# Mutating a nanobody against a Pseudomonas acyl-CoA thioesterase

The target is an acyl-CoA thioesterase from Pseudomonas, and the binder is a 113-residue nanobody.

Target sequence: MPDVGGPHIYPVLVLDHNAPPCAHNFEFRPAGGALPFSGAAIPELIVWARHVDAEGVDATVALIALADCVPPGVSACFDTPALFSTVSWAFDLPNPSTVGGWFLIRTFSLKAGNGYSFQSLDVWDESGAQVLTGRQTVAIFI

Starting binder: DVQLVESGGGLVQPGGSLRLSCAASESIASIYVMAWYRQGPGEQRELVAVILLSGGLSYADSVKGRFTISRDNAKNMVYLLMSNLRPEDTAVYYCNRNNNGPWGQGTQVTVSS

Predicted complex (target, then binder):
Amino acid sequence: MPDVGGPHIYPVLVLDHNAPPCAHNFEFRPAGGALPFSGAAIPELIVWARHVDAEGVDATVALIALADCVPPGVSACFDTPALFSTVSWAFDLPNPSTVGGWFLIRTFSLKAGNGYSFQSLDVWDESGAQVLTGRQTVAIFI
Amino acid sequence: DVQLVESGGGLVQPGGSLRLSCAASESIASIYVMAWYRQGPGEQRELVAVILLSGGLSYADSVKGRFTISRDNAKNMVYLLMSNLRPEDTAVYYCNRNNNGPWGQGTQVTVSS
């Protein structure tokens, strides 16, 4: 688990017109790595995330939806907004999760090129237990 | 790489105001993200305020309602207007587009009676 402060000390990530429609269901707070579209050298985002309203949603479905909507780590390296789409995702759920609360999410591009990023995606709950770990291939649309 | 020079810090009493300035060596008109960070003694650098080229704004909860970030792309300037300052706002303030650097020297803000 990345060594960061609690979620409430960080600014809310501002979403623009390029954000996927699902982003309105979540609150993201950048806690480490870089900001999306900031021209950073390291393709890493570390964000606190929560559902705005997950009442009645299955805990596993809620977690997967949350993790799928987080910006990819490669977004940190672009100077201007770009669009992304998950092409494939393989993950494990090593510990059970609950609905609600904050999750710490790390996205990190392991390799990118030719319009794709291959990234790691890892999620921890507030206790530091890892609730999801996986790999994604993300398509990049400029 | 864009060089950033922070200024406008100083010693101020609690409840006071300061305006920090960040001068960029190159045009910021195409730079999507500009931000202010701060680092207190013995602490990690923390994100304080963000302004997007689209006009989007965000603030750390501890400064919301007291600090205002703005940018003047024509002058290659980013500003942080700080009001109702508190002792806990004491830090070196940096502007940057991301957390990876390079960092300027920063500008010291000290809030003390």

The site consists mostly of loops, spanning target residues 8–18 and 29–42 along with D79 and P81. Numbering is sequential along each chain and follows no antibody scheme. The structures and binding effects described here, however plausible, are computed and not measured. Each step mutates the parent, meaning the best design so far.

## Step 1: R to W at position 97

Binder R97, in CDR3, forms a salt bridge with target D79 and a hydrogen bond to the backbone of target S38. The tryptophan variant's predicted interaction is far weaker than the parent's, with no reliable pose. A bulky, neutral ring cannot replace the charge pair, which may explain the loss.

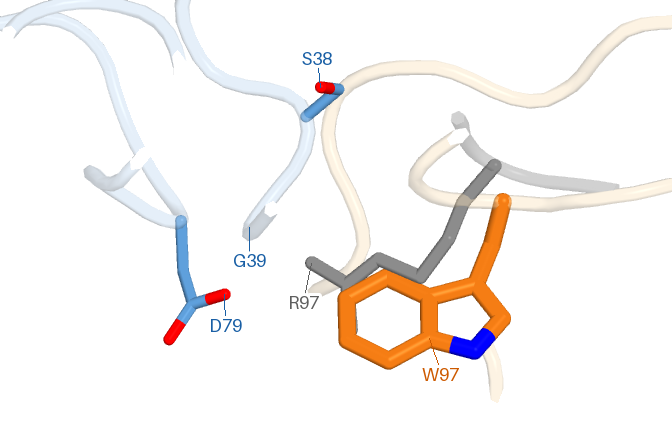
R to W at position 97, overlaid on the parent's pose near target S38 and D79, with the old side chain gray, the new one orange and target residues blue. Only one of the repeated predictions is pictured each time, with dashes for its possible hydrogen bonds; the description keeps to bonds found in a majority of the models.

## Step 2: Y to K at position 32

Binder Y32, in CDR1, hydrogen-bonds to target D16 and rests against F37 and P81. With lysine, predicted binding gets much worse, and the binder's placement is uncertain. Lysine could pair with D16, but probably cannot replace the ring's packing.

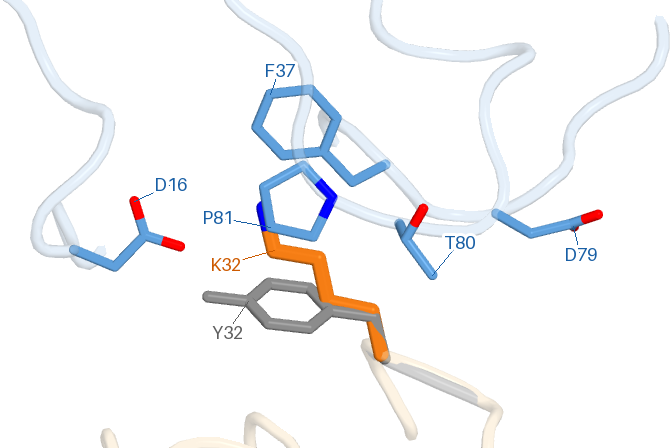
Y to K at position 32, overlaid on the parent's pose near target D16, F37 and P81.

## Step 3: R to D at position 97

This mutation reverses the charge of the binder residue that holds target S38 and D79. It severely impairs predicted binding and leaves no dependable pose. A short, acidic side chain would forfeit the salt bridge and may repel D79.

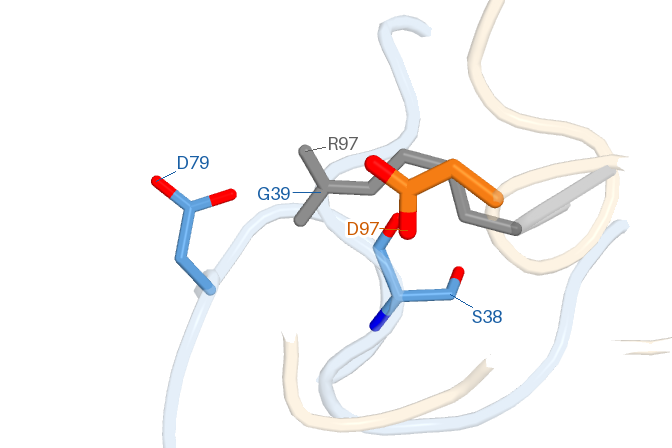
R to D at position 97, overlaid on the parent's pose near target S38 and D79.

## Step 4: V to S at position 50

Binder V50, in CDR2, lies against target L35. Given serine, the binder is expected to bind far worse, and the model cannot place it with confidence. A small, polar group presumably covers this hydrophobic spot poorly.

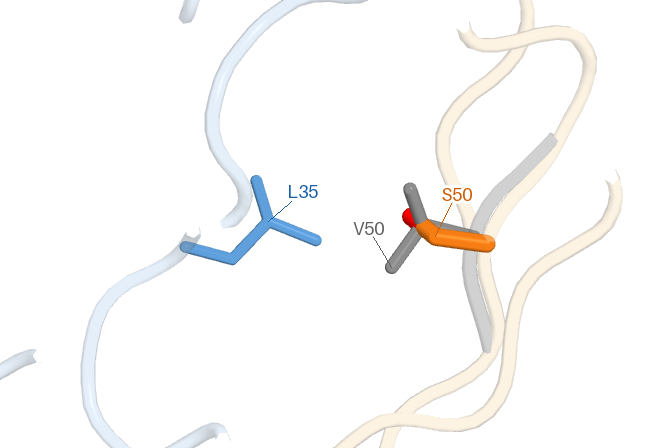
V to S at position 50, overlaid on the parent's pose near target L35.

## Step 5: Y to L at position 32 and R to K at position 97

Binder Y32 contacts target D16, F37 and P81, while R97 holds S38 and D79. Introducing both mutations gives much looser predicted binding and no trustworthy pose. Leucine lacks tyrosine's hydroxyl, and lysine keeps the charge but lacks arginine's broad hydrogen-bonding group. Either could be responsible.

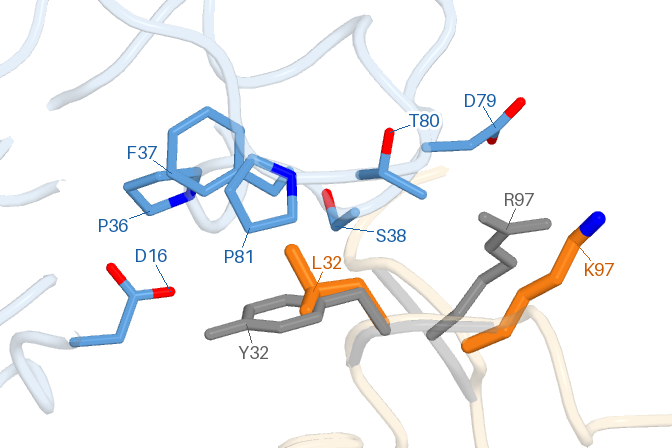
Y to L at position 32 and R to K at position 97, overlaid on the parent's pose near target D16, F37, S38 and D79.

## Step 6: N to R at position 99

Binder N99, in CDR3, hydrogen-bonds to the backbone of target G33. The arginine variant's predicted interaction gains strength, and it becomes the parent. R99 gives up that bond and lies along target G32 and G33. Glycines leave the backbone exposed, which may suit a long, flexible side chain.

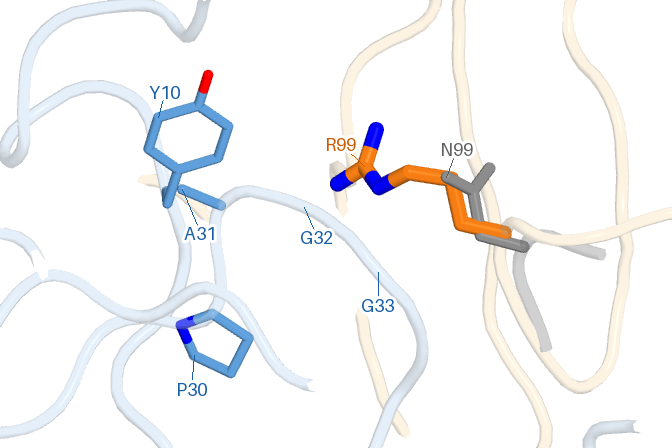
N to R at position 99, near target P30, A31, G32 and G33.

## Step 7: N to I at position 98

Binder N98, in CDR3, hydrogen-bonds to the backbone of target S38 and touches A40. With isoleucine, predicted binding gets far worse, and no clear pose emerges. The branched, nonpolar side chain may fit badly against this polar backbone.

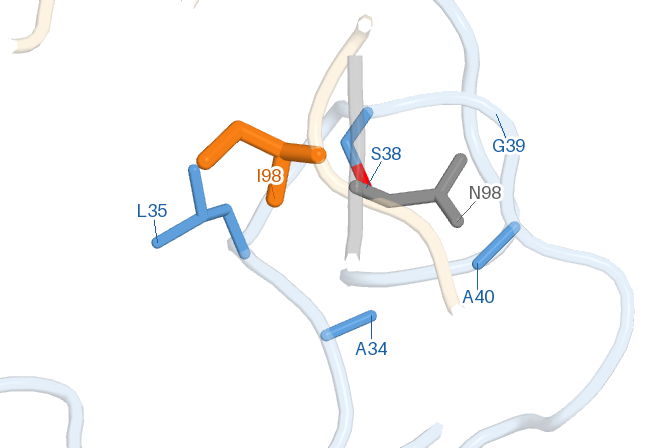
N to I at position 98, overlaid on the parent's pose near target S38 and A40.

## Step 8: Y to N at position 32 and L to F at position 52

Binder Y32 spans target D16, F37 and P81, and L52, in CDR2, leans on V14. Together the mutations greatly impair predicted binding, leaving the pose in doubt. Asparagine may be too small to replace the ring, or phenylalanine too large beside V14.

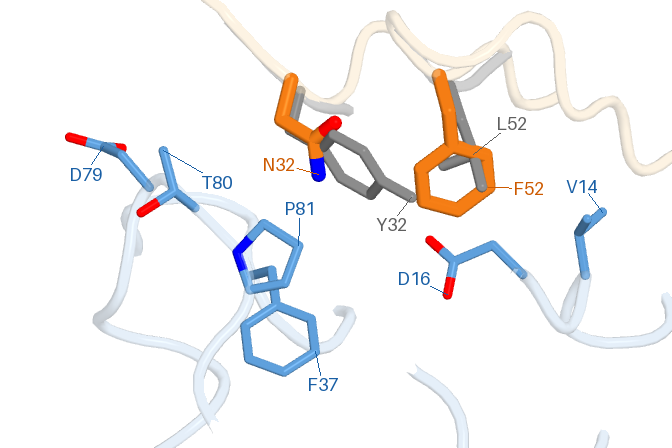
Y to N at position 32 and L to F at position 52, near target V14, D16, F37 and P81.

## Step 9: N to Q at position 100

Binder N100, in CDR3, touches target I42. Given glutamine, the binder is predicted to bind better, and the mutation is carried forward. Q100 contacts target A34 and I42 and hydrogen-bonds to the backbone of A41 and I42, while binder N98 gains packing against S38. The extra methylene seems to bring the amide within reach of the backbone.

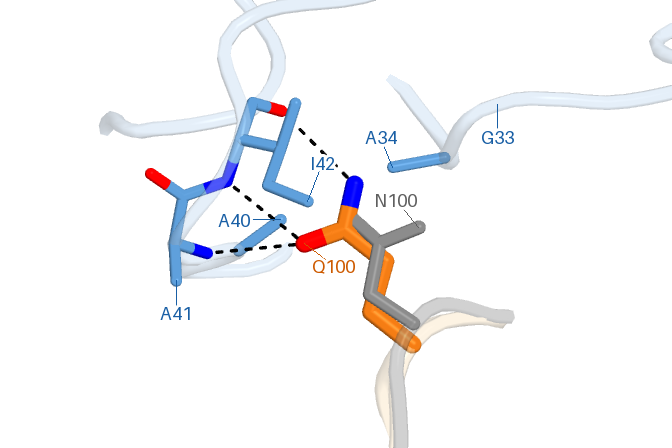
N to Q at position 100, near target A34, A41 and I42.

## Step 10: S to A at position 58

Binder S58, in CDR2, hydrogen-bonds to the backbone of target V12. Introducing alanine gives much looser predicted binding. A58 only grazes target P11, V12 and V14, and binder A60 loses contact with P11, although binder V33 gains contact with L35. The hydroxyl probably pins this edge of the interface.

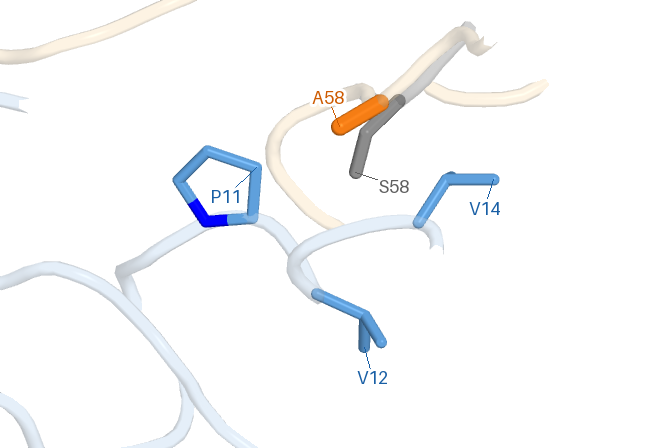
S to A at position 58, near target P11, V12 and V14.

## Step 11: S to T at position 58 and R to I at position 99

Binder S58 bonds to the backbone of target V12, and R99 lies along G32 and G33. This variant's predicted interaction is far weaker than the parent's, and the pose shifts. T58 touches target P11 and bonds to the backbone of V14 instead, while I99 just brushes G33. Binder L52 loses target V14, A60 loses P11, and R97 loses its bond to S38. Either branched side chain could cause the displacement.

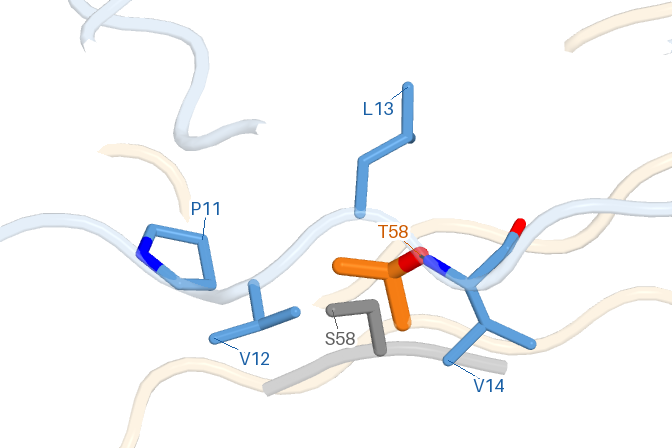
S to T at position 58, near target P11, V12 and V14.

## Step 12: G to N at position 56 and Y to M at position 59

In CDR2, binder G56 makes only marginal contact with target V14, as does Y59 with P11. With both mutations, predicted binding gets better, and this variant becomes the parent. N56 hydrogen-bonds to the backbone of target L15, while M59 remains marginal. Binder V50 gains contact with target V14, and L52 with D16. The new bond is a plausible cause, but neither mutation is tested alone.

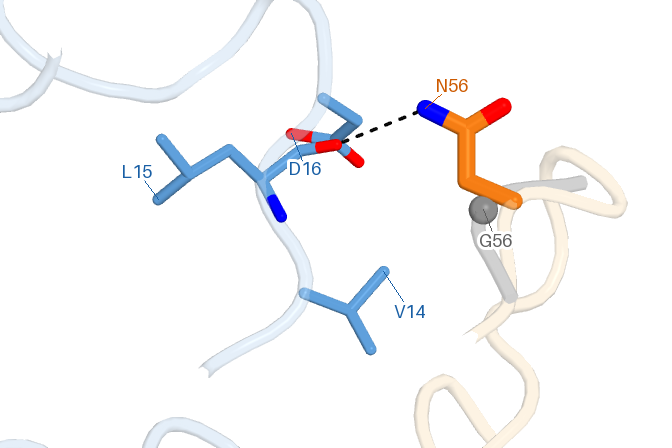
G to N at position 56, near target V14, L15 and D16.

## Step 13: S to P at position 54

Binder S54, in CDR2, scarcely reaches target D16. Proline here sharply impairs predicted binding. P54 makes no lasting contact, and binder L52 loses its contact with D16. So little direct contact hardly explains the drop, but proline's rigid backbone may distort the loop.

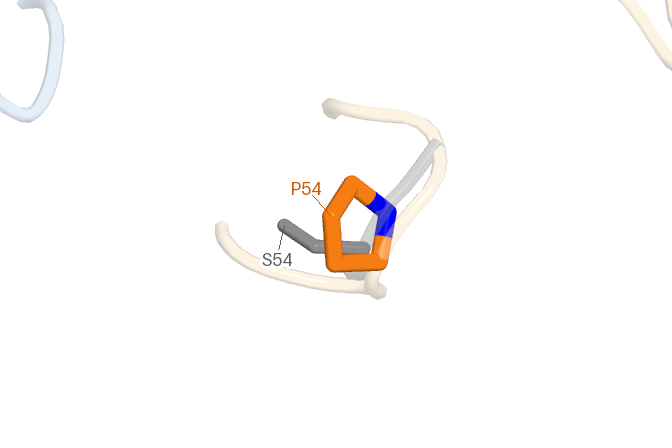
S to P at position 54, with the parent overlaid on the new pose and no target residue close enough to draw.

## Step 14: V to L at position 33 and Q to K at position 100

Binder V33, in CDR1, lightly touches target L35, P36 and F37. Q100 contacts A34, A40 and I42 and bonds to the backbone of A41 and I42. Given both mutations, the binder is expected to bind far worse, with no convincing pose. Lysine cannot both donate and accept hydrogen bonds as an amide does, and leucine may crowd the interface. Their effects cannot be separated.

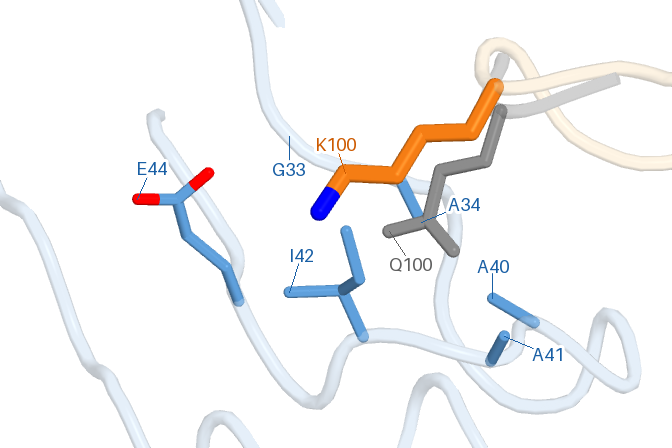
Q to K at position 100, overlaid on the parent's pose near target A34, A41 and I42.

## Step 15: Y to P at position 32 and S to T at position 58

Binder Y32 engages target D16, F37 and P81, and S58 the backbone of V12. Introducing this pair gives much looser predicted binding and an unresolved pose. Proline removes the aromatic contacts, and threonine's methyl may hinder the backbone bond, but their shares are unknown.

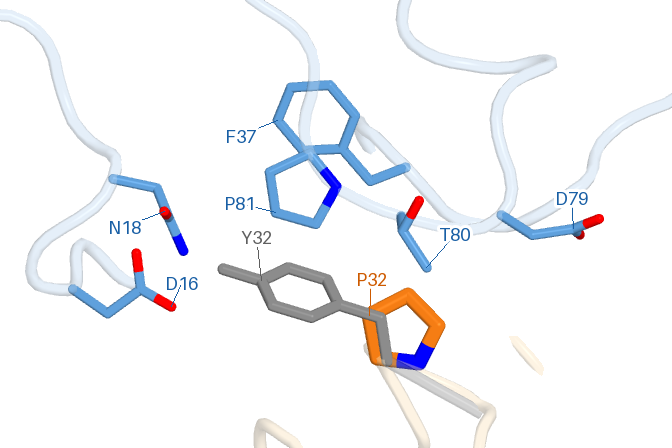
Y to P at position 32, overlaid on the parent's pose near target D16, F37 and P81.

## Step 16: R to Q at position 97

Binder R97 still holds target S38 and D79. The glutamine variant's predicted interaction loses a great deal of strength. The binder adopts a different pose, with Q97 only skimming target G32 and G33. As with tryptophan and aspartate, the missing salt bridge is a likely cause.

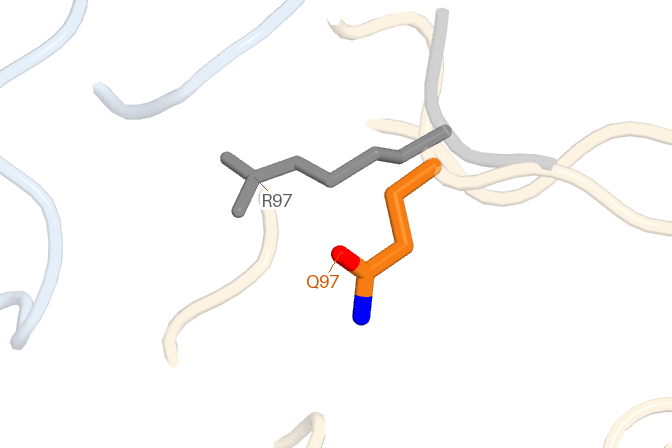
R to Q at position 97, with the parent overlaid on the new pose and no target residue close enough to draw.

## The final design

The best design comes from step 12 and carries N56, M59, R99 and Q100. Its predicted binding is far better than the starting binder's, and its interface is modelled with confidence. Here R99 also hydrogen-bonds to the backbone of target P30 and A31.

Final binder: DVQLVESGGGLVQPGGSLRLSCAASESIASIYVMAWYRQGPGEQRELVAVILLSGNLSMADSVKGRFTISRDNAKNMVYLLMSNLRPEDTAVYYCNRNRQGPWGQGTQVTVSS

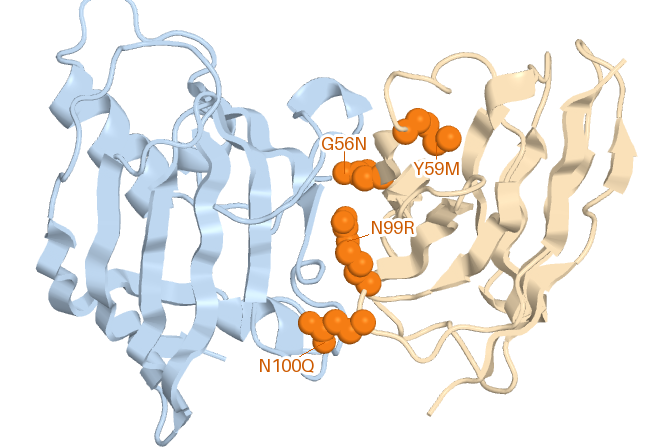
The final complex, with the target pale blue, the binder pale orange and side chains that differ from the start as orange spheres.

## What this target wants

The predictions favor binder R97 against target D79 and S38, and Y32 against D16, F37 and P81. Every variant altering either fares far worse, although only lysine is tested alone at position 32, and lysine at 97 appears only in a pair.

They also favor polar side chains that reach the target's exposed backbone: binder S58 at V12, R99 at P30 and A31, Q100 at A41 and I42, and probably N56 at L15. Binder N98 suits the stretch around target S38 and A40.

Hydrophobic support comes from binder V50 and L52 against target V14, and from framework L47 and A60 against P11. Binder D61 adds a salt bridge to target R29. Positions 47, 60 and 61 remain untested.

The predictions argue against removing the positive charge at binder position 97, the ring at 32 or the hydroxyl at 58. They also disfavor serine at 50, proline at 54 and isoleucine at 98.